# Antibody edits against a bacterial putative endonuclease

Target, a putative endonuclease from bacteria: MFTVYVLHCPSYNKIYIGFTSDLESRLKSHNIFASKGWTIKFRPWVLIYTEEYTSKAEAMKREKNFKGAKGRAEIWNMIKLRKDN

Starting antibody Fv, numbered sequentially along each chain: VH: QVQLLESGGKLVKPGGSLRLSCAASGFTLRRYYMIWIRQAPGKGLEWISYIYPYSDYAIYADSLMGRFTISRDNAKNSLYLQMNSLRTEDTAVYYCARGLAPQSIPRLIGGYYDHWGQGTLVTVSS VL: DIVMTQSPLSLPVTPGEPASISCRSSQSFVPLFGHYGLEWYLQKPGQSPQLLIYLASKRASGVPDRFSGSGSGTDFTLKISRVEAEDAGVYYCMQSLKNPDTFGGGTKVEIK

In silico complex, binder last:
Amino acid sequence: MFTVYVLHCPSYNKIYIGFTSDLESRLKSHNIFASKGWTIKFRPWVLIYTEEYTSKAEAMKREKNFKGAKGRAEIWNMIKLRKDN
Amino acid sequence: QVQLLESGGKLVKPGGSLRLSCAASGFTLRRYYMIWIRQAPGKGLEWISYIYPYSDYAIYADSLMGRFTISRDNAKNSLYLQMNSLRTEDTAVYYCARGLAPQSIPRLIGGYYDHWGQGTLVTVSS
Amino acid sequence: DIVMTQSPLSLPVTPGEPASISCRSSQSFVPLFGHYGLEWYLQKPGQSPQLLIYLASKRASGVPDRFSGSGSGTDFTLKISRVEAEDAGVYYCMQSLKNPDTFGGGTKVEIK
């Protein structure tokens, strides 16, 4: 099972789109355990959206599509509609 | 079988504090948005707060921010609502509800509430 | 906040007859990921609310097919094709498009 996921950083108003076979472990990496990479700069991250696939190839294709202009616009529209504290 | 059971509702004086509990069974609570909703006697439904899956991050109704705190204990598979500085207008039946899950498509933030507890009555009166 | 306005407030219905409940929003819904964030709940006497319809038109698990939801923009409708005695209670619409989630005022369906 593969998860395409979207993270939001409320403090810096950033998004991250990825996919993984182990969502909980990947979220801990983004928020806690990773020592390198872009996402450590903007902790903490919250999970705002997921889609699940049985195929890695389908998840990778969806992630790539989701990172395009239309996909990012839809994510930002969702964030804009939700009220942050 | 998915079940939610609220507890802790009682009579409290204005200015007092109270913690409500919601025990979840039949699912892993940390994987879902979890929500508190209330219903004043004879009135409609009012959203209070939700907490993000896999996180302590939470969103509150503006009028209640600072007085109420939502939290979860993943080891006990339980949701909590800490209520401080209670007012008579906080008198209501308080429900916990289960929101969106990773397996549900499409997914919206907060989303629809597919399971509700039975509710617990909080009365704030002199 | 998005205001959800339901009509009618009270709906007496003869068993076997159709019923229709309207929910109107103060803001036009934009679909997110192809869906409208509009739900219907039923609260039977003495019970907690239960989900009937999600994403404007999808029936929740175990909900009979006599219940159907439709609508777009600002106008949404719940229809019961043939009301049964067990359908009595208060029906609430809810928007889940924009924080805070807000409910309509309710429509009390009474069986005559």

All structures and outcomes here are computed predictions, and none comes from an assay.

## 1. Heavy-chain I109F

What does heavy-chain I109F do in CDR-H3?

Prediction: The edit is predicted to be harmless but no improvement, so the parent sequence, meaning the best design so far, stays. I109 rests against target M78 and R82, with a backbone hydrogen bond to R82. Phenylalanine only grazes R82, which suggests the isoleucine's contacts are dispensable.

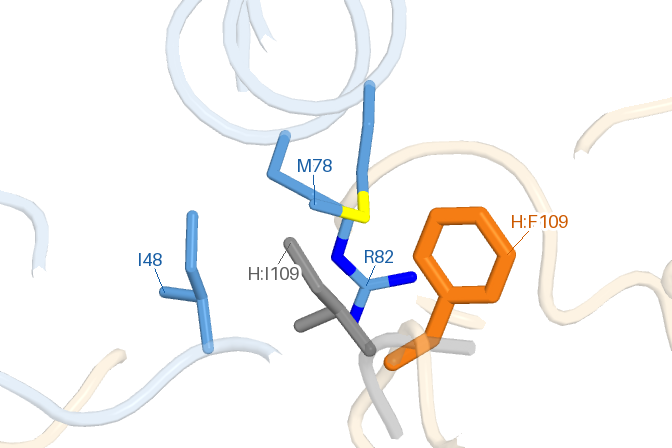
Heavy-chain I109F with target I48, M78 and R82, the old side chain in gray, the new in orange and target residues in blue. In every panel, a dashed line is a polar contact in that particular model; the text follows the consensus of the predictions, so the two can differ.

## 2. Heavy-chain Y52L

How does heavy-chain Y52L fare in CDR-H2?

Prediction: It is predicted to be harmful and is dropped. Y52 covers V46 and I48 on a target strand, whereas the leucine variant cannot be placed reliably. A broad ring may suit these branched hydrophobic residues better.

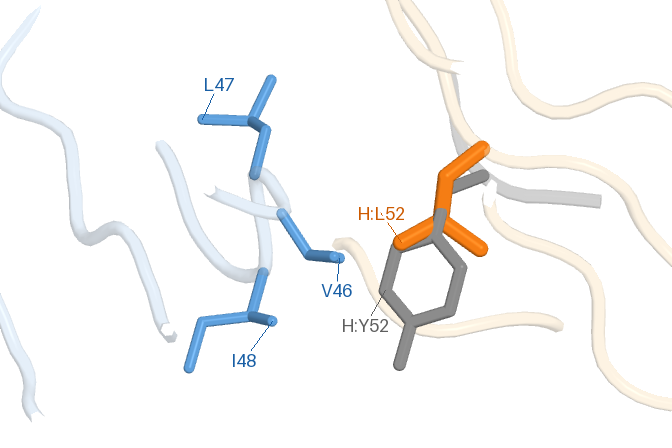
Heavy-chain Y52L with target V46, L47 and I48.

## 3. Heavy-chain L108G

What follows from heavy-chain L108G in CDR-H3?

Prediction: This edit is predicted to be helpful and joins the parent sequence. L108 has no lasting contact, while glycine lightly brushes target I48 and Y49. Heavy-chain R31 gains a salt bridge to target E24, and heavy-chain P106 meets target E51. Removing the side chain may let the loop settle against the strand.

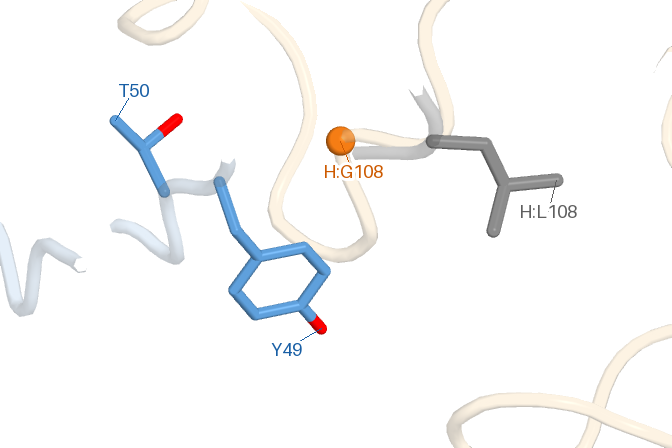
Heavy-chain L108G with target Y49 and T50.

## 4. Light-chain F33N

What is the effect of light-chain F33N in CDR-L1?

Prediction: The variant is rejected, as the edit is predicted to be very harmful. F33 nestles among target Y49, F66, E74, I75 and M78, its backbone hydrogen-bonding to E74. With asparagine, no dependable binding arrangement emerges. A small polar amide probably cannot fill this largely hydrophobic pocket.

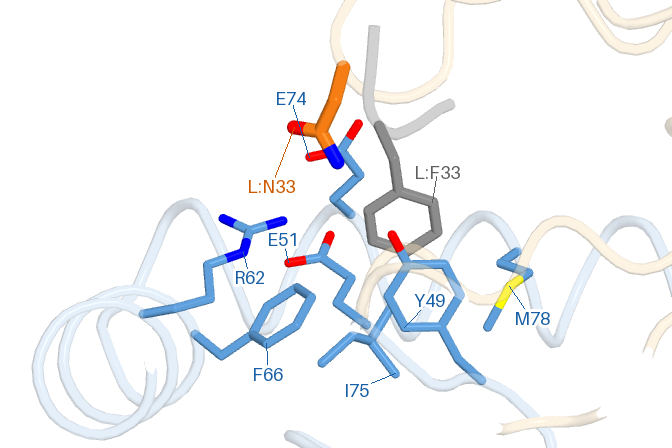
Light-chain F33N with target Y49, F66, E74, I75 and M78.

## 5. Heavy-chain R107I

How does heavy-chain R107I in CDR-H3 compare with the parent sequence?

Prediction: Isoleucine is predicted to be harmful, so arginine stays. R107 only skims target Y49 and T50, yet the variant's placement becomes uncertain. Such light contacts do not explain the loss.

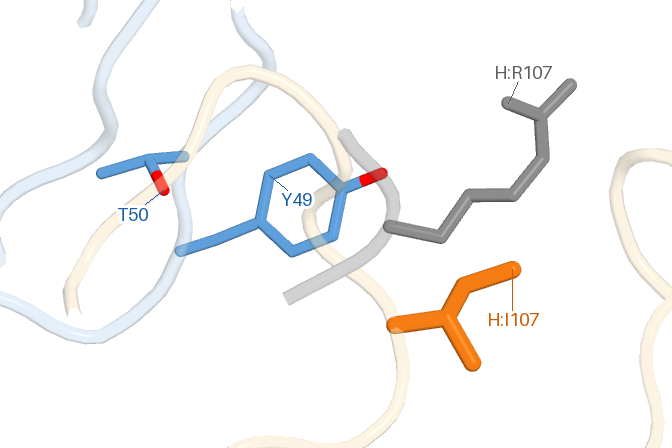
Heavy-chain R107I with target Y49 and T50.

## 6. Heavy-chain P102T, light-chain V30L and L32K

What happens when heavy-chain P102T in CDR-H3 accompanies light-chain V30L and L32K in CDR-L1?

Prediction: The combination is predicted to be very harmful and is discarded. In the parent sequence, P102 lies against target L47 and T50, with a backbone hydrogen bond to T50. V30 grazes target N77, and L32 sits against target N77, M78 and L81. The variant has no reliable placement. Lysine's charge may suit that greasy helix face poorly, but no edit is isolated.

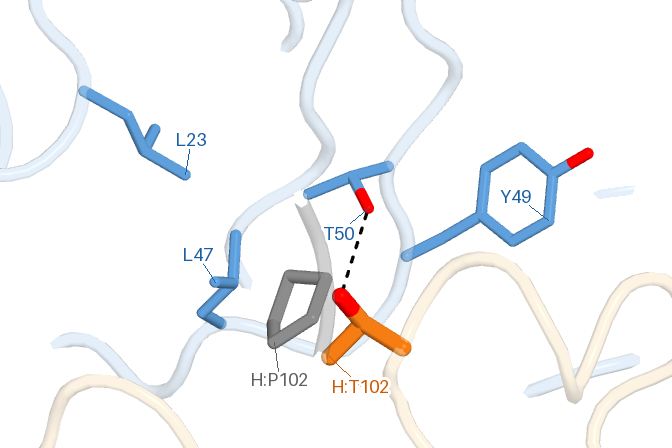
Heavy-chain P102T with target L23, L47, Y49 and T50.

## 7. Heavy-chain P106Q

What does heavy-chain P106Q do in CDR-H3?

Prediction: It is predicted to be harmless, with no gain, and is not kept. Proline leans on target E51, while glutamine just reaches target T50. The ring's contact therefore seems to contribute little.

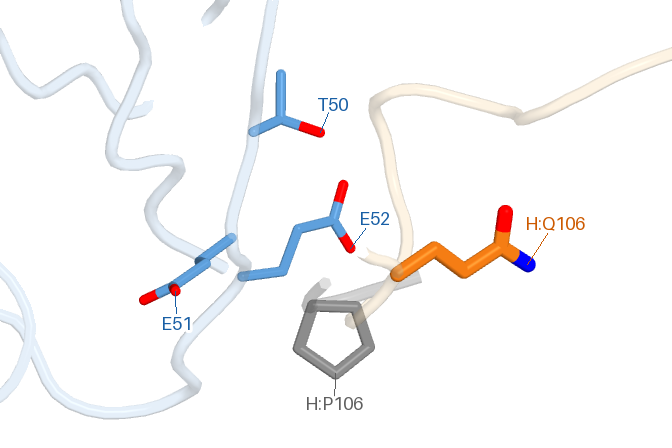
Heavy-chain P106Q with target T50, E51 and E52.

## 8. Heavy-chain Y50L, Y54G and P106G

How do heavy-chain Y50L and Y54G in CDR-H2 fare alongside P106G in CDR-H3?

Prediction: Together they are predicted to be very harmful, and the parent sequence stands. Heavy-chain Y50 hydrogen-bonds to target R82, Y54 covers target E24, L27 and L47, and P106 touches target E51. The edited antibody cannot be positioned with confidence. Losing both tyrosines is a plausible cause, though the effects cannot be separated.

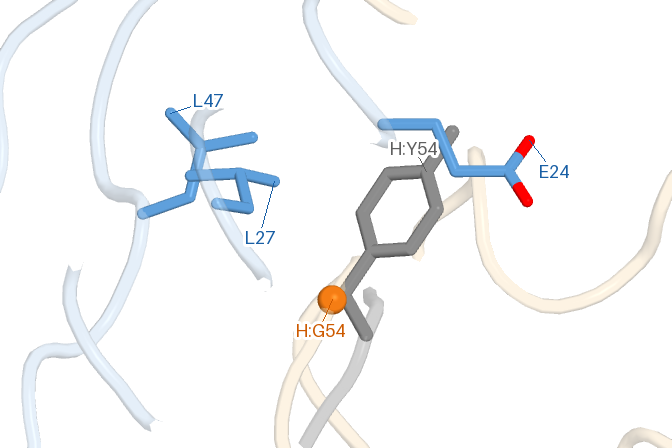
Heavy-chain Y54G with target E24, L27 and L47.

## 9. Heavy-chain Y54A and G110Y, light-chain F33Y

What comes of combining heavy-chain Y54A in CDR-H2, heavy-chain G110Y in CDR-H3 and light-chain F33Y in CDR-L1?

Prediction: This set is predicted to be very harmful and is dropped. No trustworthy complex emerges. Alanine removes the ring over target E24, L27 and L47, G110Y adds bulk where glycine skims target R82, and F33Y adds a hydroxyl at the pocket around target F66. Any of these could be responsible.

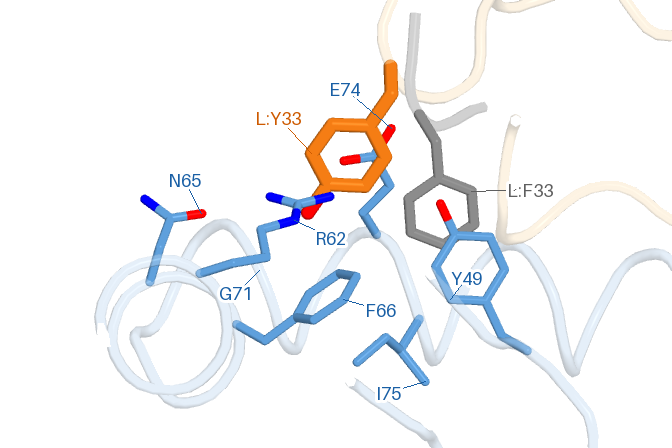
Light-chain F33Y with target Y49, F66, E74 and I75.

## 10. Heavy-chain G110D

What is the effect of heavy-chain G110D in CDR-H3?

Prediction: Aspartate is predicted to be very harmful, so glycine remains. G110 makes only glancing contact with target R82, and the variant has no dependable placement despite offering a complementary charge. The loop may need glycine's small size or backbone freedom here.

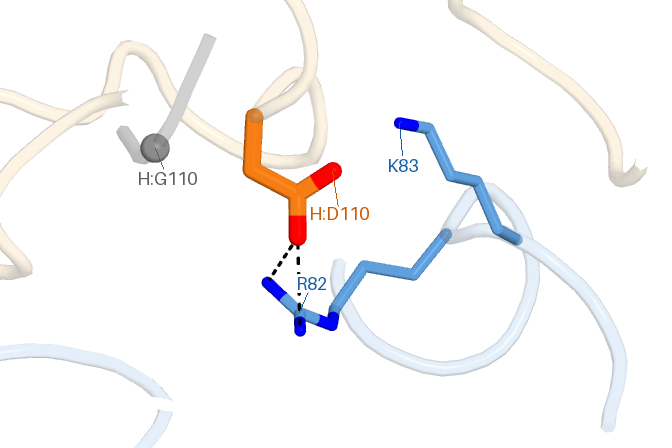
Heavy-chain G110D with target R82 and K83.

## 11. Heavy-chain P106L

How does heavy-chain P106L fare in CDR-H3?

Prediction: The edit is predicted to be harmful and is set aside. Proline's contact with target E51 disappears, and leucine finds no consistent partner. Glutamine also gives up E51 without penalty, so that loss alone is no explanation. An unpaired hydrophobic side chain may be unfavorable here.

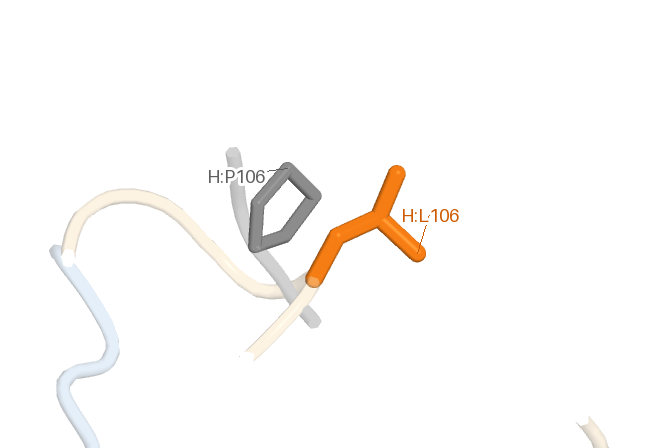
Heavy-chain P106L, with no target residue near enough to draw.

## 12. Heavy-chain Y33W

What does heavy-chain Y33W do in CDR-H1?

Prediction: Tryptophan is predicted to be helpful and enters the parent sequence. Y33 only brushes target L47 and I48, whereas W33 presses against I48. The larger ring probably covers this hydrophobic spot better, even though heavy-chain P102 loses its contacts with target L47 and T50, including the backbone hydrogen bond.

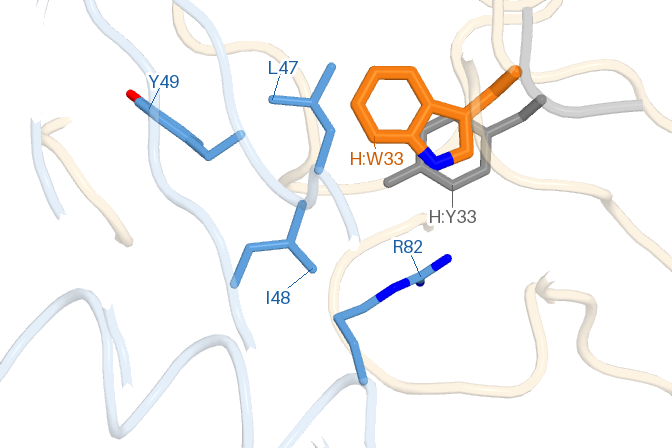
Heavy-chain Y33W with target L47, I48, Y49 and R82.

## 13. Heavy-chain L100G and I109D, light-chain D101F

What follows from heavy-chain L100G and I109D in CDR-H3 together with light-chain D101F in CDR-L3?

Prediction: The combination is predicted to be very helpful, and all three edits carry forward. Heavy-chain position 100 has no stable contact before or after. I109 only grazes target Y49, M78 and R82, while D109 rests against Y49 and hydrogen-bonds through its backbone to R82. Light-chain D101F trades a salt bridge with R82 for packing against it, a common role for rings beside arginine.

Elsewhere, heavy-chain P102 regains target T50, heavy-chain P106 forms a backbone hydrogen bond with target E52, and heavy-chain R30 nears the like-charged target K28. No single edit can take the credit.

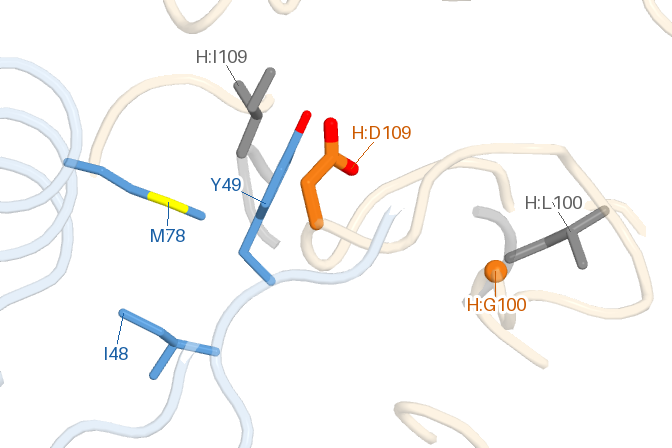
Heavy-chain I109D and L100G with target I48, Y49 and M78.

## 14. Heavy-chain P106G

What does heavy-chain P106G in CDR-H3 do on its own?

Prediction: With no clear change, it is predicted to be harmless, and proline stays. The hydrogen bond to target E52 survives, as it joins the two backbones. Light-chain N99 gains a hydrogen bond to the backbone of target K83, while those from heavy-chain D62 to target N85 and heavy-chain R107 to target Y49 disappear.

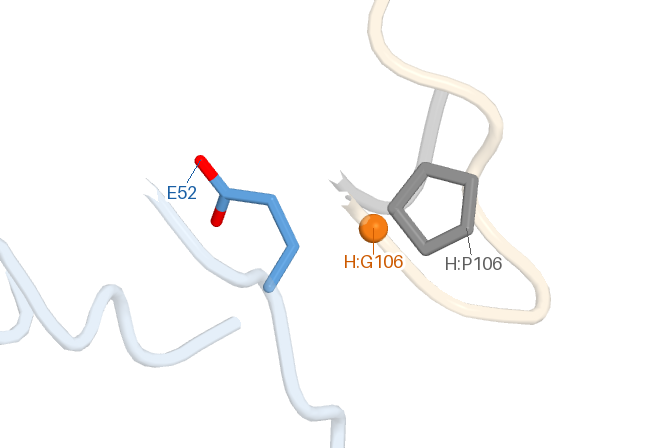
Heavy-chain P106G with target E52.

## 15. Heavy-chain D109G

How does heavy-chain D109G fare in CDR-H3?

Prediction: This edit is predicted to be harmful and is not adopted. Glycine keeps the backbone hydrogen bond to target R82 but loses the packing against target Y49. Heavy-chain W33, D62 and P106 also lose their contacts with target I48, N85 and E52, respectively. Heavy-chain P102 gains a backbone hydrogen bond to target T50, and heavy-chain Q103 reaches target L23, evidently without compensating. Aspartate may help hold the loop in position.

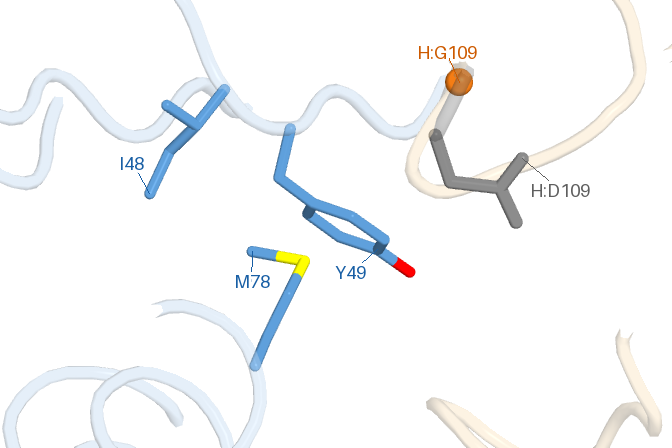
Heavy-chain D109G with target I48, Y49 and M78.

## 16. Heavy-chain Y52F, P102W and G108D

What happens with heavy-chain Y52F in CDR-H2 plus P102W and G108D in CDR-H3?

Prediction: These edits are jointly predicted to be very harmful, so the parent sequence remains. F52 still covers target V46 and I48. W102 keeps contact with target L23 and swaps packing against T50 for a backbone hydrogen bond. D108 lies against target Y49 but lacks glycine's backbone hydrogen bonds to T50.

Heavy-chain P106 loses target E52, heavy-chain D109 loses target Y49, and heavy-chain R30 moves away from target K28. Disrupted pairing between loop and strand is a plausible cause, but no edit is isolated.

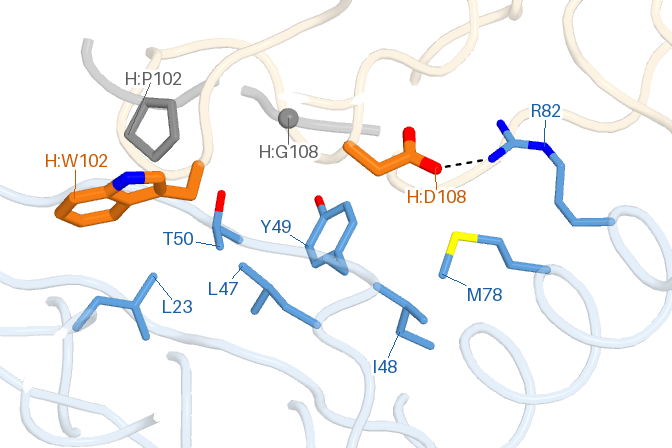
Heavy-chain P102W and G108D with target L23, Y49 and T50.

## What the predictions favor

The best design carries heavy-chain Y33W, L100G, L108G and I109D with light-chain D101F. It is predicted to be far better than the start, with a confidently modelled interface.

Final sequence: VH: QVQLLESGGKLVKPGGSLRLSCAASGFTLRRYWMIWIRQAPGKGLEWISYIYPYSDYAIYADSLMGRFTISRDNAKNSLYLQMNSLRTEDTAVYYCARGGAPQSIPRGDGGYYDHWGQGTLVTVSS VL: DIVMTQSPLSLPVTPGEPASISCRSSQSFVPLFGHYGLEWYLQKPGQSPQLLIYLASKRASGVPDRFSGSGSGTDFTLKISRVEAEDAGVYYCMQSLKNPFTFGGGTKVEIK

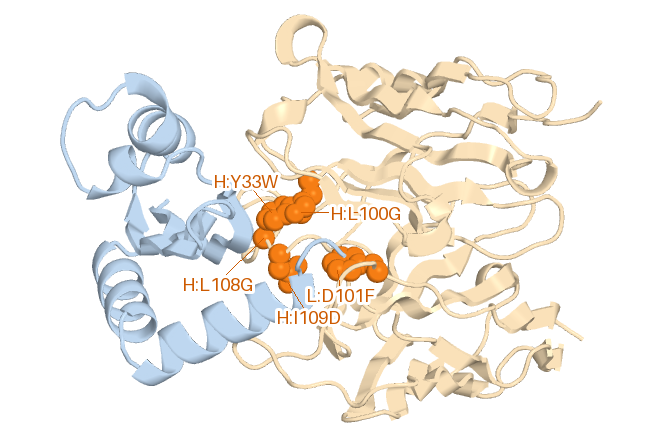
The final complex, with the target in pale blue, the antibody in pale orange and side chains that differ from the start as orange spheres.

The predictions favor aromatic cover for the target's V46 to I48 strand, supplied by heavy-chain W33, Y52, Y54 and Y57. Farther along, they favor a CDR-H3 backbone that hydrogen-bonds to target T50 and E52, with glycine at heavy-chain 108 and 110, arginine at 107 and aspartate at 109. Heavy-chain 106 tolerates glutamine or glycine.

On the helical side, they favor light-chain F33 in the pocket formed by target Y49, F66, I75 and M78, with hydrophobic light-chain L32 against target M78 and L81. Target R82 takes backbone hydrogen bonds and the ring of light-chain F101, although that ring's own benefit is untested.

The substitutions to avoid, by these predictions, are asparagine at light-chain 33, leucine at heavy-chain 52 or 106, isoleucine at heavy-chain 107, glycine at heavy-chain 109 and aspartate at heavy-chain 110.